# Mutating a nanobody against a Cytophagales Rieske domain protein

A loop leucine is the landmark of this site on a Rieske domain-containing protein from Cytophagales, lying among short strands and loops that carry both polar and hydrophobic side chains. The binder was a 113-residue nanobody. All structures and effects on binding described here were predicted by computation, and none was measured.

Target sequence: MEEIILFNNRVQLMEQVKERSIVTIAIGPKKYCLTRVGEDVFVFESKCPHFDHPMNDAKVSPLGKVTCTWHNYQFDLNHGKETENRCRSLKTRKAYWNPSGQLAVQL

Starting nanobody: QVQLQESGGGLVQAGGSLRLSCAASGNSVSSYNMGWYRQAPGKEREFVAAIYISGSTRYADSVKGRFTISRDNAKNTVYLQMNSLKPEDTAVYYCASSSGDYWGQGTQVTVSS

Structure prediction before any mutation:
């Protein structure tokens, strides 16, 4: 499997992604959203499972729930599960710190 | 569904300590991020502390160094140890989970000067 480097170190991550803000990243041919709560990083699909509303303007809670701004559907970023099971789960990608200290994801 | 029950609030003098408990049922406290929020009269609910699945913790700046969040997986319970309490800590404290969109009834903390 191919490893994609998202950020070179924790300092770069924290400078470019403010706490609970959302940035768009590319993983291969697809775009994803990335957010952080402290140093815990979450990567998720760019469109809400409910009606494909862009997730780049979503709200992230201190507990790691993301709320789509259109219909206020909420998803737990650890599992992607919608809090009332009203739609399919938000697709997530596992980001990790590799041995070189870089934040990475598998393609 | 997760059910959360807060306890341990009360009246305490400034500089004192309290430990709040949040007993969970329906879910394991180790399977979701858990946290505490508080709401003072006439103010919006604000974040206080979180403990994540990873075991890492986060605190609001106003409580950092004074409050400690922890969990006991065997008792399925989350705690908030509150030390060096100030009158500005007076609020109803709510336990929360990332697994659902509910709050318990909360537990009142009143810090007198």
């Amino acid at each position: 499997m191919e490893e994609i480097i998202l950020f070179n170190n924790r300092v770069q991550l924290m400078e470019q992604v403010k706490e609970r803000s959302i940035v768009t990243i590319a993983i291969g041919p697809k775009k994803y959203c990335l957010t952080r709560v402290g140093e815990d990083v979450f990567v998720f699909e760019s469109k809400c499972p409910h009606f494909d509303h862009p997730m780049n303007d979503a709200k992230v809670s201190p507990l790691g729930k993301v709320t789509c701004t259109w219909h206020n559907y909420q998803f737990d970023l650890n599992h992607g599960k919608e809090t009332e099971n009203r739609c399919r789960s938000l697709k997530t990608r596992k980001a990790y710190w590799n041995p070189s200290g870089q934040l990475a994801v598998q393609l | 569904q997760v059910q959360l029950q807060e306890s341990g609030g009360g009246l305490v003098q400034a500089g004192g300590s309290l430990r709040l408990s949040c007993a969970a049922s329906g879910n394991s406290v180790s399977s979701y991020n858990m946290g505490w929020y508080r709401q003072a009269p006439g103010k919006e609910r604000e974040f206080v502390a979180a403990i994540y699945i990873s075991g890492s913790t986060r605190y609001a700046d106003s409580v950092k160094g004074r409050f400690t969040i922890s969990r006991d997986n065997a008792k399925n319970t989350v705690y908030l140890q509150m030390n060096s309490l100030k009158p500005e800590d007076t609020a109803v404290y709510y336990c929360a989970s990332s697994s659902g969109d509910y709050w318990g009834q909360g537990t009142q903390v009143t810090v007198s000067s």

Residues are numbered sequentially along each chain, without an antibody numbering scheme. Each round mutated the best design so far, called the reference, and was judged against it.

## Round 1: CDR1 position 35

G to A at position 35 was predicted to destabilize the complex severely. The glycine had only grazed target L63, and with alanine no reliable binding pose emerged. Even a methyl group may be too much here, or the fold may need glycine's flexibility.

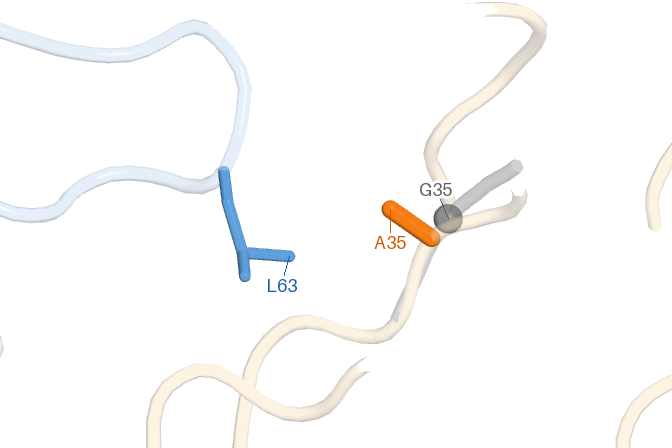
G to A at position 35 beside target L63, with the old side chain gray, the new one orange and target residues blue. These views use one predicted model apiece and draw its polar contacts as dashes; the discussion ignores those that don't recur across predictions.

## Round 2: CDR2 position 50

A to M at position 50 ranked far worse. The alanine sat at the edge of contact with target P62 and L63, and the variant could not be placed with confidence. Methionine probably needed more room than that loop allowed.

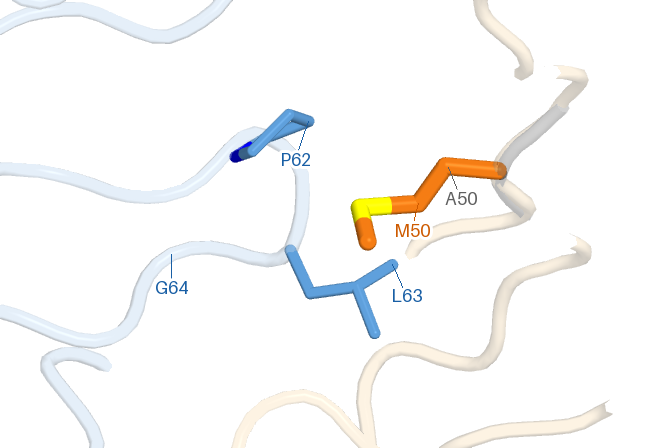
A to M at position 50, overlaid on the reference pose near target P62, L63 and G64.

## Round 3: CDR3 position 97

S to T at position 97 left predicted affinity essentially unchanged. Both side chains merely brushed target L63 and K65. Binder Y52 gained packing against target D40 and L63, but with no net benefit the starting design remained the reference.

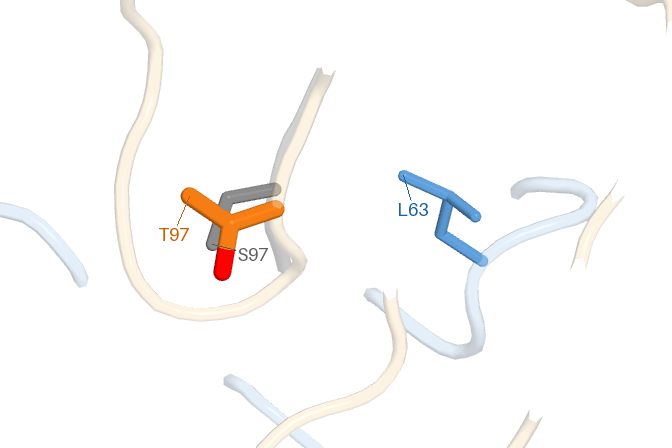
S to T at position 97 beside target L63.

## Round 4: CDR1 position 32 and CDR2 position 58

With Y to W at position 32 and R to Y at position 58, predicted affinity rose, and both mutations were kept. Tryptophan retained the packing on target D76 and H79 and extended it to K81, to which the backbone of binder S99 now hydrogen-bonded. Y58 still lay against target E19 but lacked arginine's salt bridge. The broader ring at 32 is a plausible source of the gain, although neither mutation was tested alone.

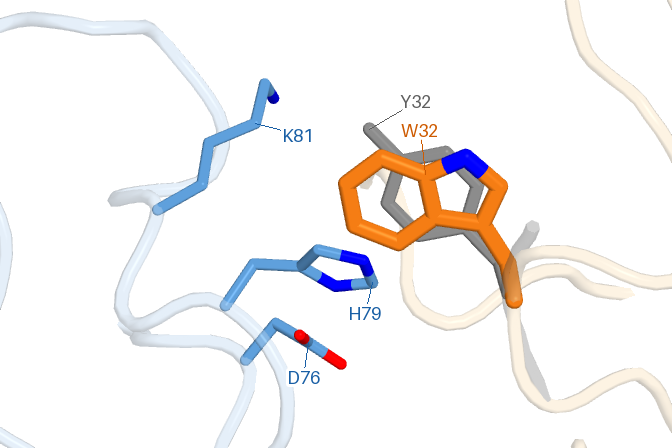
Y to W at position 32 with target D76, H79 and K81.

## Round 5: CDR1 position 32

W to S at position 32 was computed to be unfavorable. Serine made no lasting contact where tryptophan had covered target D76, H79 and K81, and the backbone hydrogen bond from binder S99 to K81 disappeared. The small side chain apparently could not reach this surface.

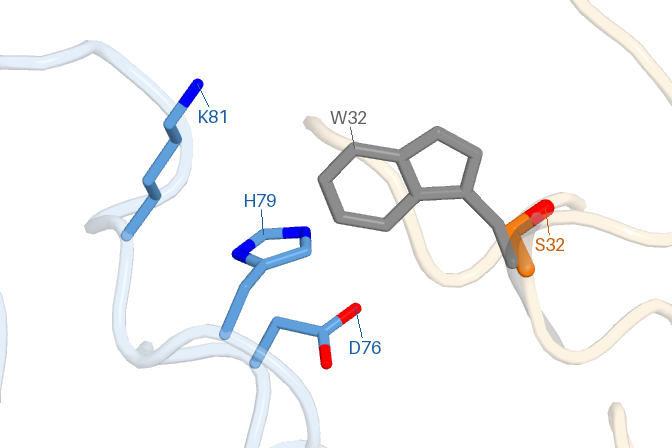
W to S at position 32 with target D76, H79 and K81.

## Round 6: CDR3 position 101

D to N at position 101 ranked better and joined the reference. Both residues made only glancing contact with target K65, Q74 and T83, so the contacts did not explain the gain. Removing a negative charge near target E84 may have contributed.

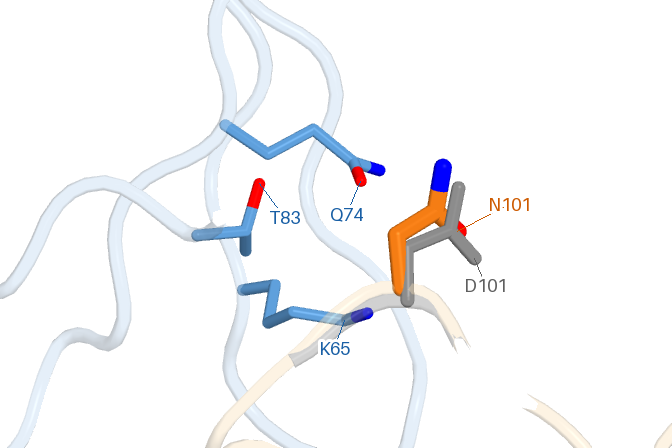
D to N at position 101 with target K65, Q74 and T83.

## Round 7: CDR2 positions 50 and 52

A to K at position 50, together with Y to R at position 52, was expected to hurt badly. No credible pose remained. A50 had lain close to target P62 and L63, while Y52 had packed on V37 and hydrogen-bonded to the P62 backbone. Long, charged side chains probably suited this largely nonpolar patch poorly, though either mutation could have been responsible.

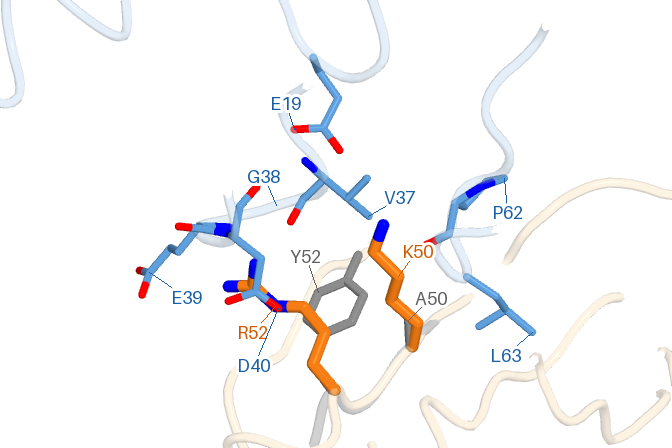
A to K at position 50 and Y to R at position 52, overlaid on the reference pose near target V37, D40, P62 and L63.

## Round 8: CDR3 position 98

Predicted affinity fell sharply with S to I at position 98. Serine had packed on target L63 and hydrogen-bonded to D76, whereas the variant had no dependable pose. Isoleucine is bulkier and has no hydroxyl to offer the aspartate.

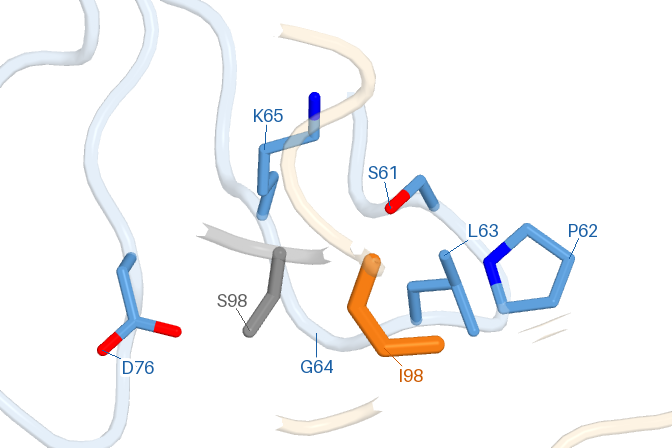
S to I at position 98, overlaid on the reference pose near target L63, K65 and D76.

## Round 9: CDR3 position 98

S to N at position 98 also ranked far worse. Asparagine hydrogen-bonded to the backbone of target L63 and packed on L63 and K65, but the bond to D76 was gone. The pose shifted, and binder W32 and S99 both lost target K81. Polarity alone was evidently insufficient, suggesting that serine's size mattered too.

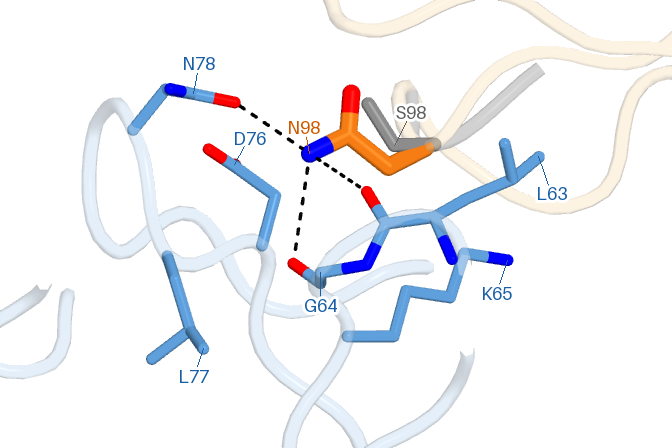
S to N at position 98 with target L63, K65, D76 and N78.

## Round 10: CDR1 position 33

N to Q at position 33 was computed to be strongly unfavorable. Asparagine had packed on target L63 and hydrogen-bonded to both its backbone and N78. Glutamine, with the same amide one carbon farther out, yielded no trustworthy pose, so this bridge probably depended on exact length.

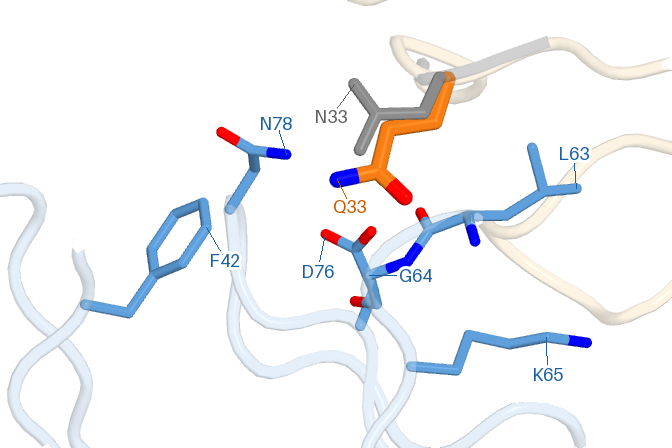
N to Q at position 33, overlaid on the reference pose near target L63, D76 and N78.

## Round 11: CDR3 position 99

S to L at position 99 was predicted to destabilize the complex greatly. Leucine packed on target K81, and binder S98 gained contact with K65, but the backbone hydrogen bond to K81 was lost. The larger side chain may have pushed the loop out of its bonding geometry.

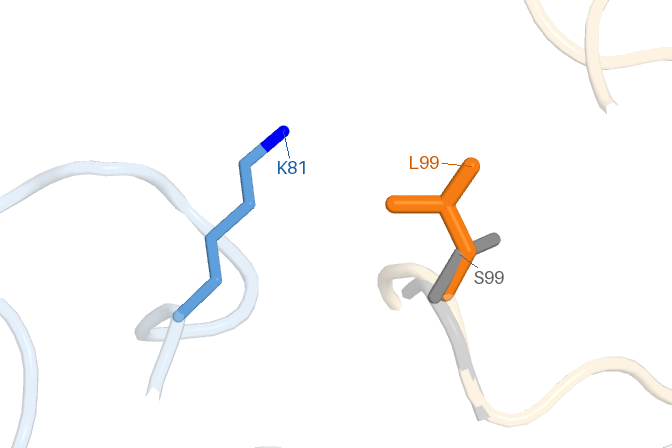
S to L at position 99 beside target K81.

## Round 12: CDR1 position 35

G to Y at position 35 ranked far below the reference. Like alanine, tyrosine gave no convincing pose, consistent with there being little room for any side chain at this spot near target L63.

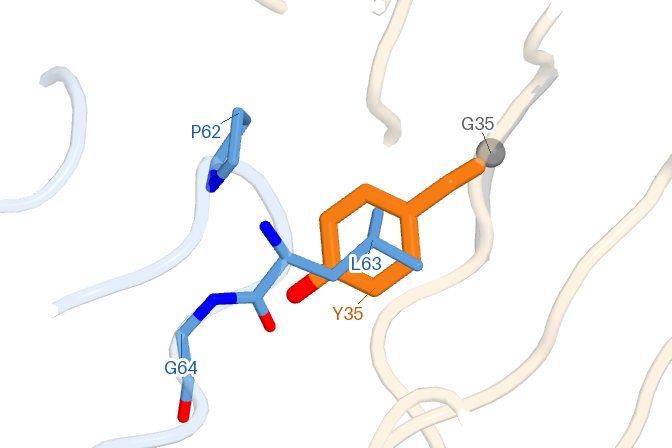
G to Y at position 35, overlaid on the reference pose near target P62, L63 and G64.

## Round 13: CDR1 position 32

W to L at position 32 caused a large fall in predicted affinity. Leucine held none of tryptophan's contacts with target D76, H79 and K81. Binder S98 lost target L63 and S99 lost its bond to K81, although N101 gained a hydrogen bond to target E84. Taken with the serine result, this suggested a need for a broad ring rather than hydrophobicity alone.

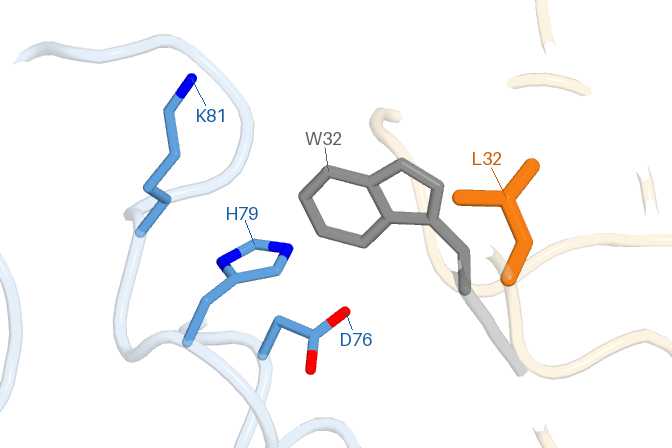
W to L at position 32 with target D76, H79 and K81.

## Round 14: CDR3 position 100

G to N at position 100 was expected to help and was carried forward. The backbone hydrogen bond to target K65 persisted, while binder Y58 lost its packing on target E19. No new contact accounted for the improvement.

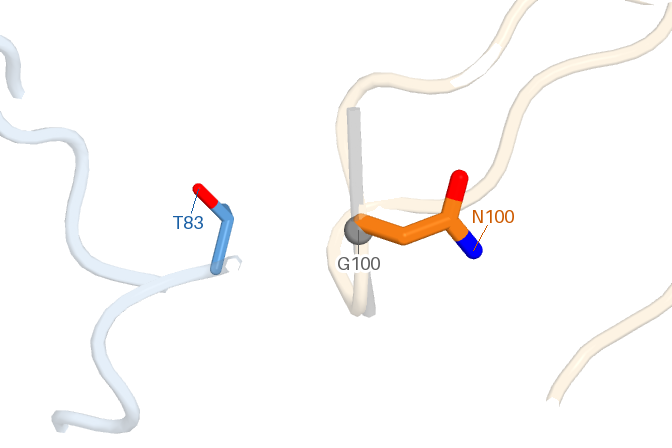
G to N at position 100 near target T83.

## Round 15: CDR2 position 52

Y to F at position 52 was predicted to stabilize the complex, giving a new reference. Tyrosine had touched target V37 and hydrogen-bonded to the P62 backbone, whereas phenylalanine packed against V37, D40, F42, P62, L63 and G64. Binder S54 and S56 gained hydrogen bonds to target D40, and Y58 to the V37 backbone, while binder Y37 and S98 lost contact with L63. Without the hydroxyl, the ring apparently settled deeper and drew CDR2 closer.

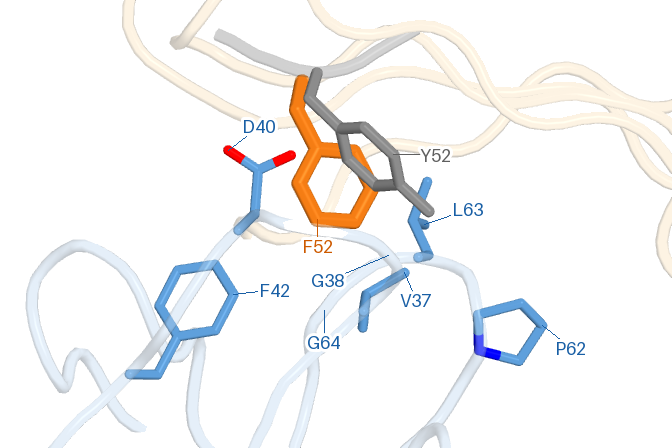
Y to F at position 52 among target V37, D40, F42, P62, L63 and G64.

## Round 16: CDR3 positions 97 and 98

S to Y at position 97 with S to K at position 98 ranked far worse. Y97 found no stable contact, and K98 traded serine's bond to target D76 for packing on T83 and a bond to its backbone. Binder W32 gained contact with T83, and Y37 and A50 with L63, but S54 and Y58 lost their hydrogen bonds to the target. The loss echoed other replacements of S98 but could not be assigned to either mutation.

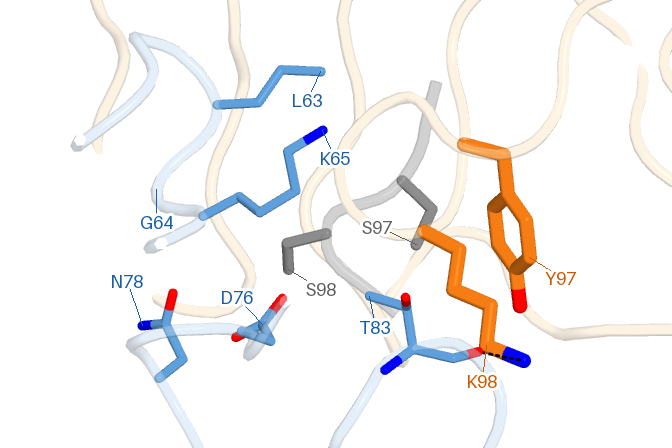
S to Y at position 97 and S to K at position 98 with target L63, K65, D76 and T83.

## Round 17: CDR2 position 52

F to K at position 52 lowered predicted affinity steeply. Lysine formed a salt bridge with target D40 and a hydrogen bond to the V37 backbone, but gave up the packing on F42, P62, L63 and G64. Binder S54 and S56 lost their bonds to D40, and Y58 its bond to V37. The charge pair and new contacts elsewhere seemingly could not replace a buried ring.

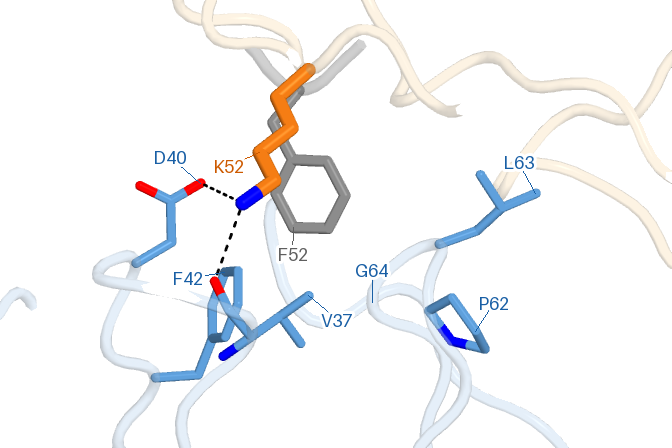
F to K at position 52 among target V37, D40, F42, P62, L63 and G64.

## Round 18: CDR1 position 32 and CDR3 position 98

W to F at position 32 plus S to R at position 98 was computed to be highly unfavorable, and no reliable pose was found. Both residues had contacted target D76. Arginine may have been too large for position 98, but the pairing left phenylalanine's own effect unresolved.

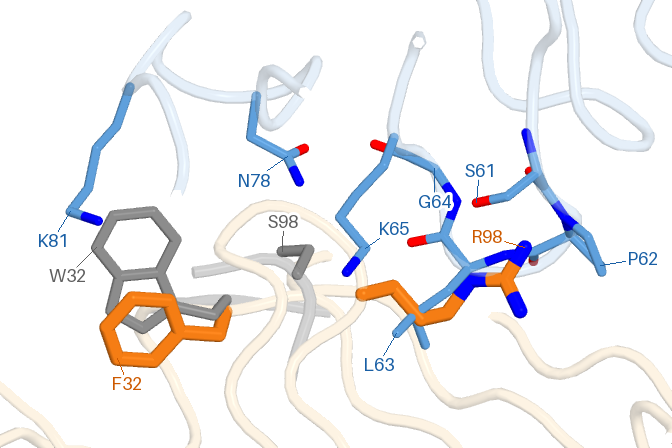
W to F at position 32 and S to R at position 98, overlaid on the reference pose near target L63, K65, N78 and K81.

## The final design

The best design came from round 15 and differed from the start at W32, F52, Y58, N100 and N101. It ranked far better than the starting nanobody, and its interface was predicted with confidence.

Final sequence: QVQLQESGGGLVQAGGSLRLSCAASGNSVSSWNMGWYRQAPGKEREFVAAIFISGSTYYADSVKGRFTISRDNAKNTVYLQMNSLKPEDTAVYYCASSSNNYWGQGTQVTVSS

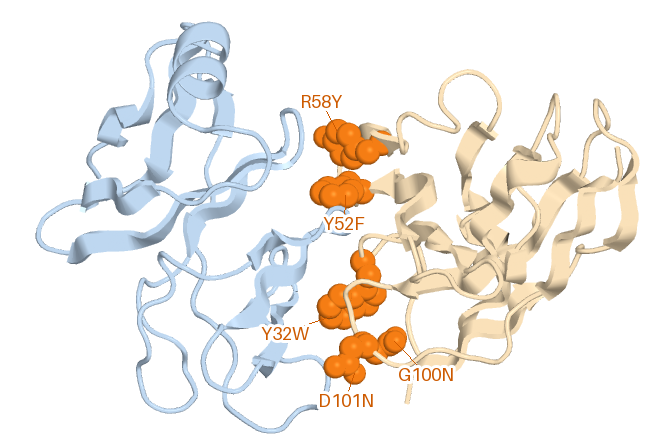
The final complex, with the target pale blue, the binder pale orange and side chains that differ from the start as orange spheres.

## What this target wants

The predictions favored two aromatic anchors on the binder: W32 across target D76, H79 and K81, and F52 in the patch formed by V37, F42 and P62 to G64. Around them, they favored closely fitted polar residues. Binder N33 bridged target L63 and N78, S98 bonded to D76, and S54, S56 and Y58 bonded to D40. The backbones of binder S99 and N100 held target K81 and K65, and neutral N101 met T83 and E84.

The models disfavored enlarging binder G35, A50, N33, S98 or S99, replacing the ring at 32 with serine or leucine, and putting a positive charge at 52. Near target L63, they mostly preferred a close fit by small side chains to added bulk.